How does a small helical protein grip a surface that mixes positive charges, small polar groups and exposed hydrocarbon? The charges need partners, the polar groups need hydrogen bonds to replace those to water, and the hydrocarbon needs covering. Our site lies on a WWE domain-containing protein from Effrenium voratum.

Target sequence: MRKPLHLGGPAHWAMASWSWLGAGRWQAYDNATSRTIEQAHKQGQATVRIALKNGQYDIDLKKMQQVHATRPSKTRTIRREDGQASSTASTCSAATSARSVRSSGSSTDELSLVSQMQVLHMQIPCCSVASEDEKSSVQLQFSKKWDTSREPEPSISEIYTIHVSATVQERFTRCCEAIGEVPAYGYGESPGNQQRRFHGTRQICNFKGQPCDSEGCSACGIIREGFKLQYISTGSGNRGAFGEGHYATSMSATAKGYGGSQNVVIVTKVAAGKVEIVRQTTTAAIAAGCHSRVAMKSNGVDEIVVPDDAQMLPLFLIRFA

Starting minibinder, 63 residues: MTIRELIRELLKIPGPNSDRFWRLMYRVRKLFHKLGPEEQDELLDEFSGDSEKTEEIWDYIEN

Here is the predicted structure of the unmutated complex.
């Protein structure tokens, strides 16, 4: 709907938003910075100085450029969009009010020693709260792979590290070694073209680190036994769209959507091996010589399907607020 | 490892699909955002390229 002329709206009726072009996409300034630029623009100023997290910049309103205050070769194009005030928030400022450095100290030698003892004691499947470094790497992947165009990113209440049995770990390792080094869709780690992806599922218990025995708690079953094909036939309306197997997606939003009202997301390694790419639904067996199938969806989203329990290793459990 | 060493390792990884990529990216971001603006600009200049991959990696680091 086009905005009527002459409304002369209220003071914040349609504060313009300002963006800069970085890495091939438009990035919004925070609201305070946008207001500063807009005020200078309305006053007819040729330039205005702003502060960003990485330095001072001059906004050249004639050339529509952001110029680093002391390095003029650092120039970026800017854009004004009428009527879009305060629609975008900076994500960096909210995370730093508490010193995050204090919480990252949990990766000391003491934690290393405990991990070594756990390996020696033939661990029973369970979870522990992920270290701050692990939480941060998982949160980063989750946030970067969330499609905000449809809904806002959810709040994560906890991230657990999954400690699988030696049997589950060993079968994944042997699977990767048997695949070896292959030409790789998605550039996973060798051996096995190992990729880190999201798997949406359900968890109905009040989980605190010990998996329950409930048949309705698919996440706890994965923690206890790893991924098992015998459980696929019991739950998913989308299972089988690209063949039978374990499904993992590149996109966190897609994964969270699969679990329904009691959803959780498992971060998993996938031994993708040599990939068969498909663009339509299929029930055919995965092509001879391939170890997995990638379903290429419109809009750049993909899903990988692996036919063997040994091809997926659960790493982390993400629970939501 | 120094931030330069971490960036060099990160640039050897072909894309954002491995566990190693996300662990290195987090560490690079943590160190980068502690630097002053002059040091940040030096790193951007030193490792900047015209490839789409290099620009995508820097977008992840900066934002």

All structures and binding outcomes here are computed predictions, not measurements.

At the start, the binder's Asn17, in a loop, pairs its backbone with that of target Arg196. On the binder's second helix, Asp19 forms a salt bridge to that arginine, and Trp22 lies against target Leu140, Gln141, Lys144 and Arg196. Each variant edits the best binder so far, the incumbent, and is compared with it.

The first variant changes serine 18 to glutamate, aspartate 19 to tyrosine and asparagine 63 to leucine, and it is predicted to bind far worse. No reliable pose emerges, so we reason from the old contacts. Tyr19 forfeits the charge that paired with target Arg196, and Glu18 puts an acid where serine touched target Glu189. Either could hurt.

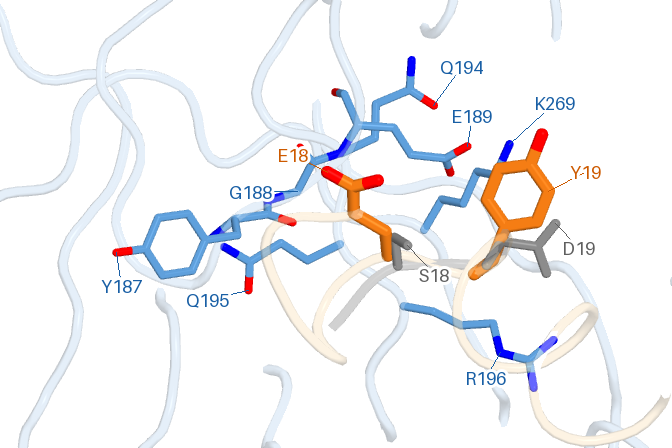
Aspartate 19 to tyrosine and serine 18 to glutamate, overlaid on the earlier pose, with old side chains gray, new ones orange, and target residues including Glu189, Arg196 and Lys269 blue. Here and below, any dashes link polar atoms that lie close in one sampled model; the text counts only contacts that most of the models share.

The short version for arginine 23 to asparagine with proline 37 to glutamate: better predicted binding. The binder's Arg23 sat near target Arg196, positive beside positive, whereas Asn23 hydrogen-bonds to target Ser137 in a shifted pose. Glu37, on the binder's third helix, makes no lasting contact. Relief of repulsion is a plausible cause, though the edits are not tested apart. Both carry forward.

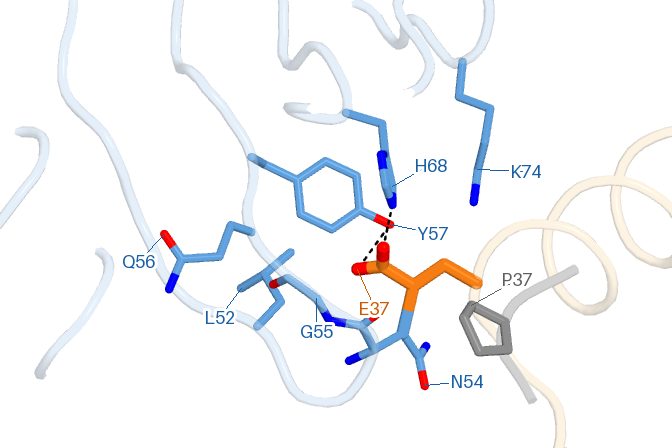
Proline 37 to glutamate, with target Asn54 and Lys74.

Consider asparagine 17 to threonine with aspartate 45 to tyrosine: predicted to be far looser than the incumbent. Thr17 keeps the backbone pairing with target Arg196, but the hydrogen bond to target Gly186 moves to Tyr187. Tyr45 only brushes the target. The loop may fit less well, although the whole binder also shifts.

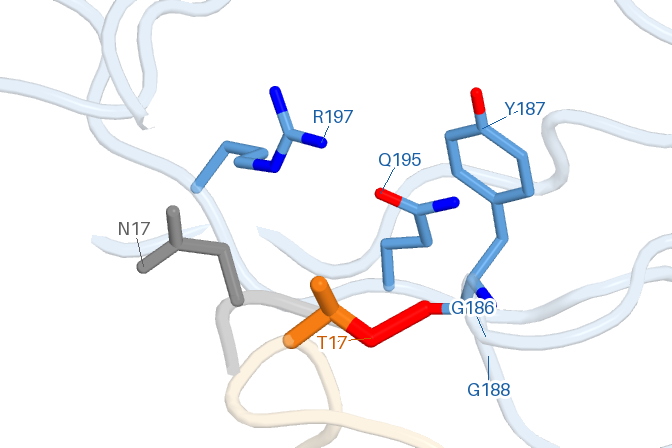
Asparagine 17 to threonine, with target Gly186, Tyr187 and Gln195.

Here is the variant with asparagine 17 to aspartate and aspartate 19 to arginine: it is expected to bind far worse. Its placement is too uncertain to read. Arg19 reverses a charge that faced target Arg196 and Lys269, so repulsion is a reasonable inference, but the new charge in the binder's loop may contribute.

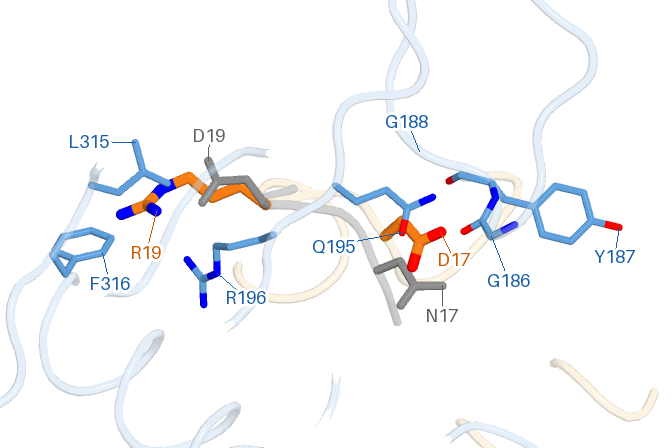
Asparagine 17 to aspartate and aspartate 19 to arginine, overlaid on the earlier pose, with target Gly186, Gln195 and Arg196.

In short, for tyrosine 26 to histidine, aspartate 45 to glutamate and tyrosine 60 to glutamate: no predicted change. Like tyrosine, His26 hydrogen-bonds to target Asp133. The binder gains salt bridges from Glu60 to target Lys144 and from Arg27 to target Asp133. Exposed ion pairs often barely repay the cost of shedding water, which may apply here.

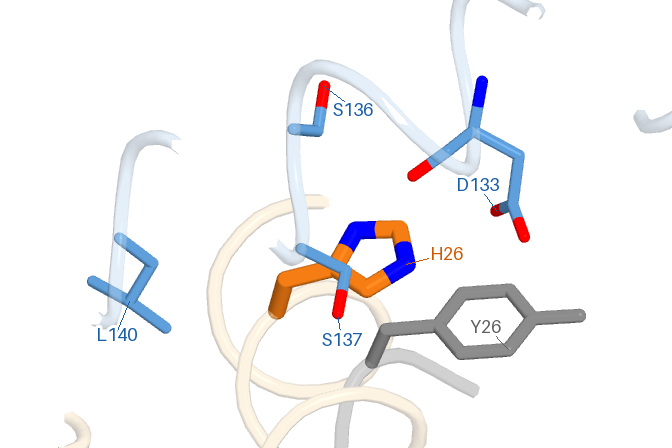
Tyrosine 26 to histidine, with target Asp133, Ser136, Ser137 and Leu140.

Take aspartate 19 to asparagine with tyrosine 26 to leucine: modelled as much looser than the incumbent. Asn19 has nearly the shape of aspartate, but offers target Arg196 a neutral hydrogen bond in place of a salt bridge. Leu26 lacks the hydrogen bond to target Asp133. Either loss could matter, and new contacts elsewhere do not compensate.

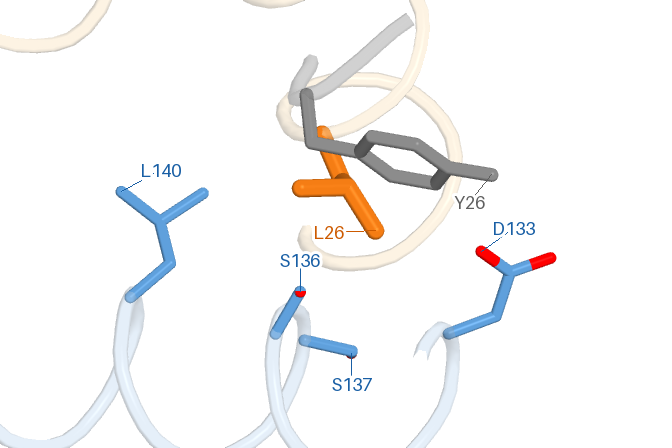
Tyrosine 26 to leucine, with target Asp133, Ser136 and Ser137.

With asparagine 17 to leucine and tryptophan 22 to glutamine, the variant is predicted to bind far worse. The binder's tryptophan spanned target Leu140, Gln141, Lys144, Lys145 and Arg196, of which glutamine reaches only Gln141 and Arg196. A broad ring can cover leucine and the hydrocarbon stems of lysines, so its removal is probably costly. Leu17 also loses the hydrogen bond to target Gly186, which prevents us from blaming one edit.

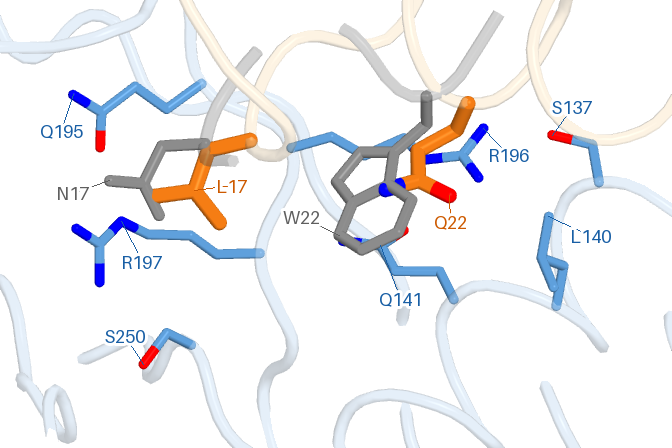
Asparagine 17 to leucine and tryptophan 22 to glutamine, with target Leu140, Gln141, Gln195 and Arg196.

The short version for aspartate 19 to glutamate, tyrosine 26 to alanine and arginine 29 to tyrosine: better computed binding. Glu19, one carbon longer, forms salt bridges to both target Arg196 and Lys269, plus a backbone hydrogen bond to target Glu189. Ala26 gives up target Asp133 and sits against Ser136, Ser137 and Leu140. Tyr29 keeps contact with target Leu140 while removing a positive charge near target Lys144.

The pose shifts, and the binder's Trp22 leaves target Arg196. Better charge matching and a closer fit of the helix are both plausible explanations. All three edits enter the new incumbent.

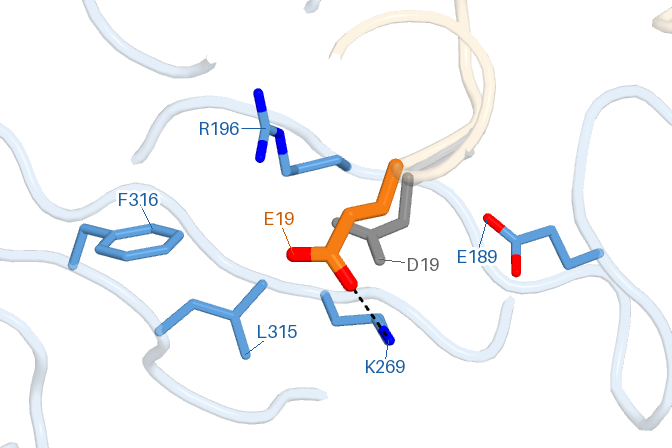
Aspartate 19 to glutamate, with target Glu189, Arg196 and Lys269, the old binder overlaid on the new pose.

Consider serine 48 to asparagine with aspartate 50 to asparagine: predicted to be indistinguishable from the incumbent. Neither loop position holds a steady contact before or after, which fits the outcome.

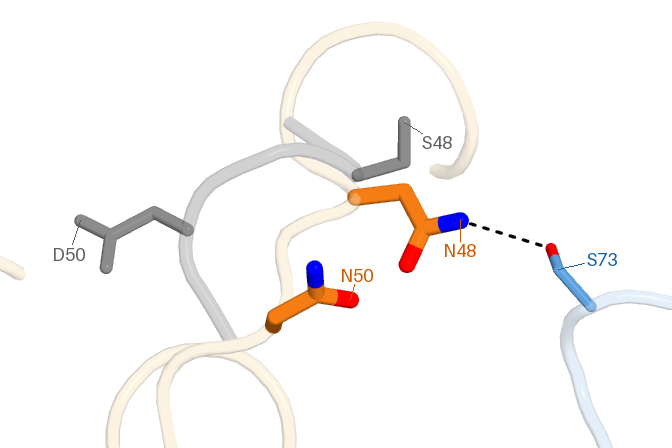
Serine 48 to asparagine and aspartate 50 to asparagine, overlaid in the new pose, with target Ser73.

Here is the variant with methionine 25 to phenylalanine, glutamate 46 to isoleucine and serine 48 to alanine: it is expected to bind worse. Phe25 keeps methionine's contact with target Leu140 and adds Lys144, while the other two residues make little or no contact. The ring may displace the second helix, but the contacts do not clearly explain the loss.

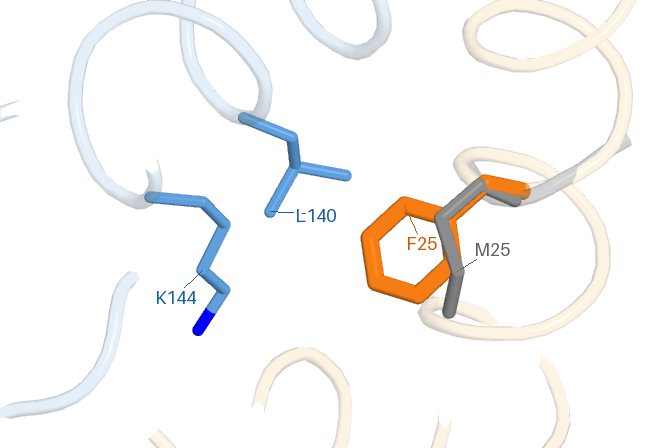
Methionine 25 to phenylalanine, overlaid in the new pose, with target Leu140 and Lys144.

Briefly, for lysine 12 to alanine with glutamate 62 to alanine: no change in modelled binding. The binder's first helix loses a glancing touch on target Arg99, and its fourth gains one on target Lys74. Neither charge appears essential.

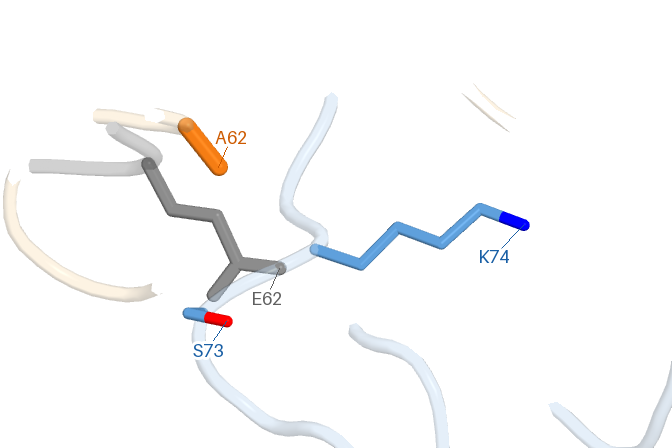
Glutamate 62 to alanine, overlaid in the new pose, with target Ser73 and Lys74.

Take glutamate 9 to aspartate with phenylalanine 32 to tyrosine: computed to be level with the incumbent. Both edits are conservative and peripheral. Binder position 9 still has no stable partner, and Tyr32 merely grazes target Lys74.

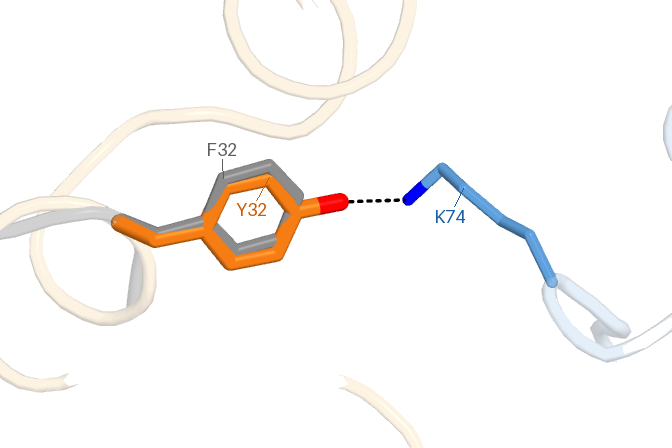
Phenylalanine 32 to tyrosine, overlaid in the new pose, with target Lys74.

With lysine 12 to arginine and aspartate 41 to asparagine, the variant is predicted to bind about the same. The binder's Arg12 finds no steady partner. On its third helix, Asn41 gains a hydrogen bond to target Arg71, and Glu37 one to target Thr70. These may simply replace equally good bonds to water.

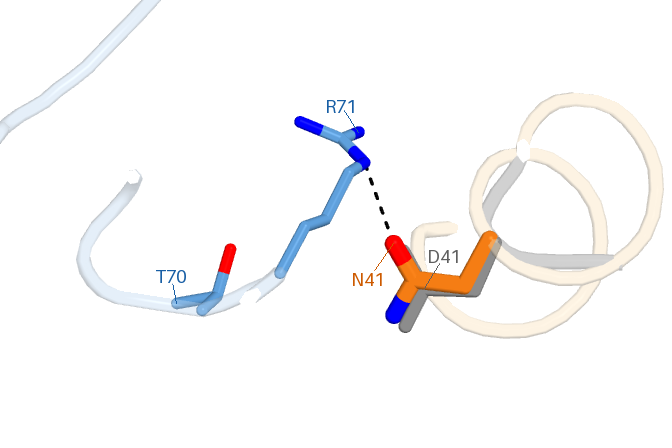
Aspartate 41 to asparagine, overlaid in the new pose, with target Thr70 and Arg71.

The short version for alanine 26 to leucine, glutamate 46 to arginine and aspartate 50 to glutamate: far worse predicted binding. Leu26 touches the same target residues as alanine, but the pose moves and the binder's Glu19 no longer rests against target Lys269. The other edited positions make no steady contact, so suspicion falls on leucine. Size alone is an unlikely reason, since tyrosine and histidine were accommodated earlier. Its branched, nonpolar shape may sit badly against the target's serines.

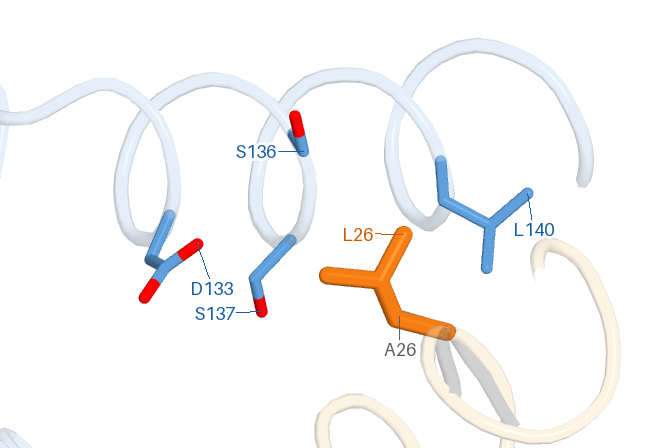
Alanine 26 to leucine, overlaid in the new pose, with target Ser136, Ser137 and Leu140.

Consider leucine 44 to isoleucine with aspartate 45 to proline: expected to match the incumbent. Binder position 44 trades faint contacts with target Asn54 and Lys74 for one with target Arg76. Proline usually strains a helix, yet seems tolerated at this position outside the interface.

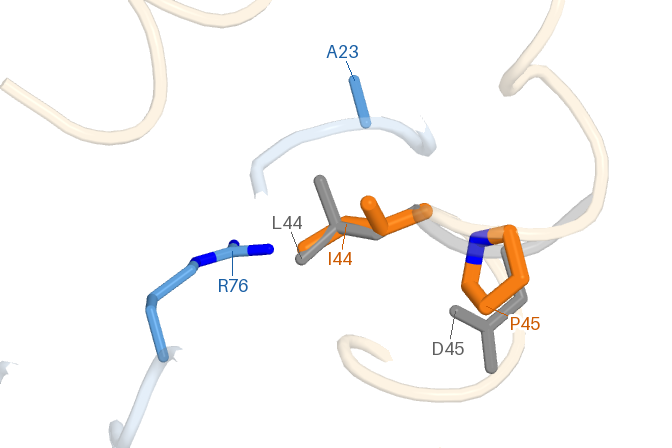
Leucine 44 to isoleucine and aspartate 45 to proline, overlaid in the new pose, with target Ala23 and Arg76.

Here is the variant with lysine 30 to glutamine and aspartate 41 to glutamine: its modelled binding is about the same. Gln30 turns a light touch on target Ser136 into a hydrogen bond, and Gln41 gains one to target Thr70. Again, added polar contacts at the rim bring no evident benefit.

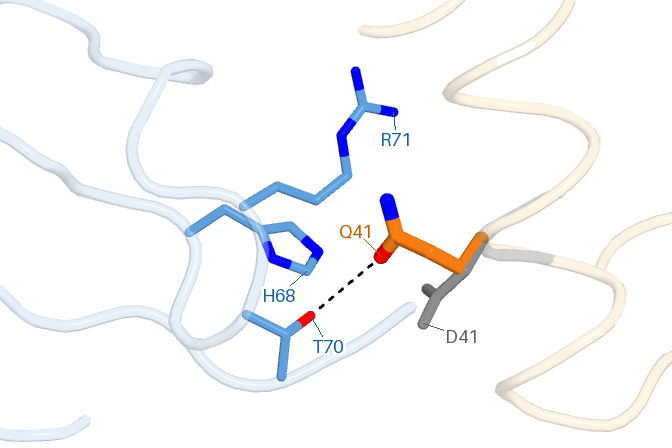
Aspartate 41 to glutamine, with target His68, Thr70 and Arg71.

In short, for leucine 44 to glutamate, serine 51 to glycine and glutamate 62 to threonine: no predicted change. Where leucine hardly reached the target, Glu44 forms salt bridges to target Arg71 and Lys74. The binder's Gly51 has no steady contact, and Thr62 skims target Asn54. Desolvation may again offset the attraction.

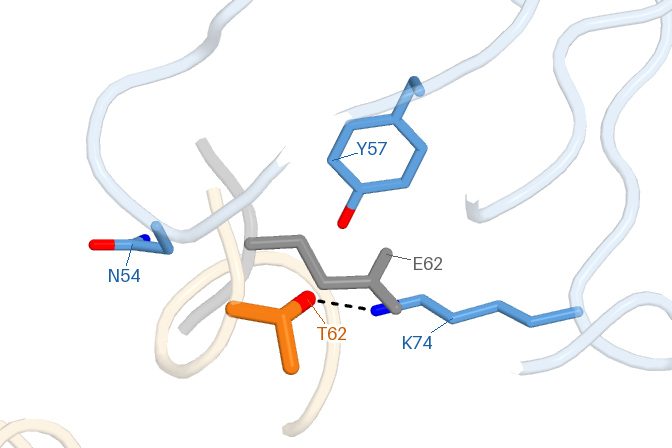
Glutamate 62 to threonine, overlaid in the new pose, with target Asn54, Tyr57 and Lys74.

The best design overall combines arginine 23 to asparagine and proline 37 to glutamate with aspartate 19 to glutamate, tyrosine 26 to alanine and arginine 29 to tyrosine. It is predicted to bind far better than the start, with a confidently modelled interface.

Final sequence: MTIRELIRELLKIPGPNSERFWNLMARVYKLFHKLGEEEQDELLDEFSGDSEKTEEIWDYIEN

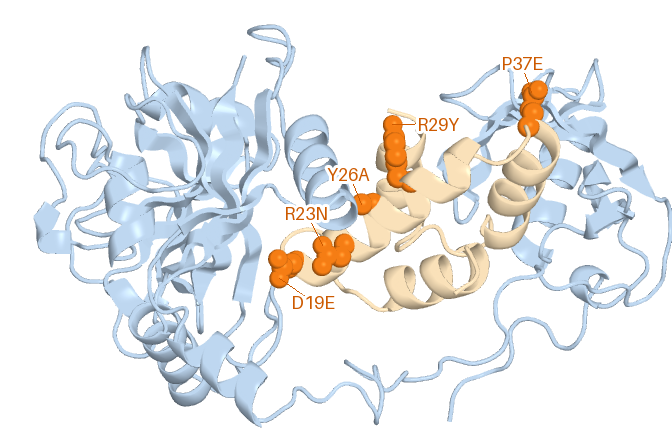
The final complex, with the target pale blue, the binder pale orange and side chains that differ from the start as orange spheres.

What does this target want? The predictions favor an interface carried by the binder's second helix and the loop before it. They favor an acid at binder position 19, where glutamate reaches both target Arg196 and Lys269, and neutral residues at 23 and 29, where arginines sat near like charges. The binder's Trp22, Met25, Ala26 and Tyr29 together cover target Leu140, its Asn23 bonds to target Ser137, and its Asn17 pairs with the backbone of target Arg196.

The predictions argue against neutralizing or reversing the binder's charge at 19, replacing its Asn17 or Trp22, placing leucine at 26 and, more tentatively, placing phenylalanine at 25. Since every variant combines edits, these assignments remain inferences. Extra hydrogen bonds and salt bridges at the rim leave predicted binding much the same, so the priority is to match charge and shape at the center.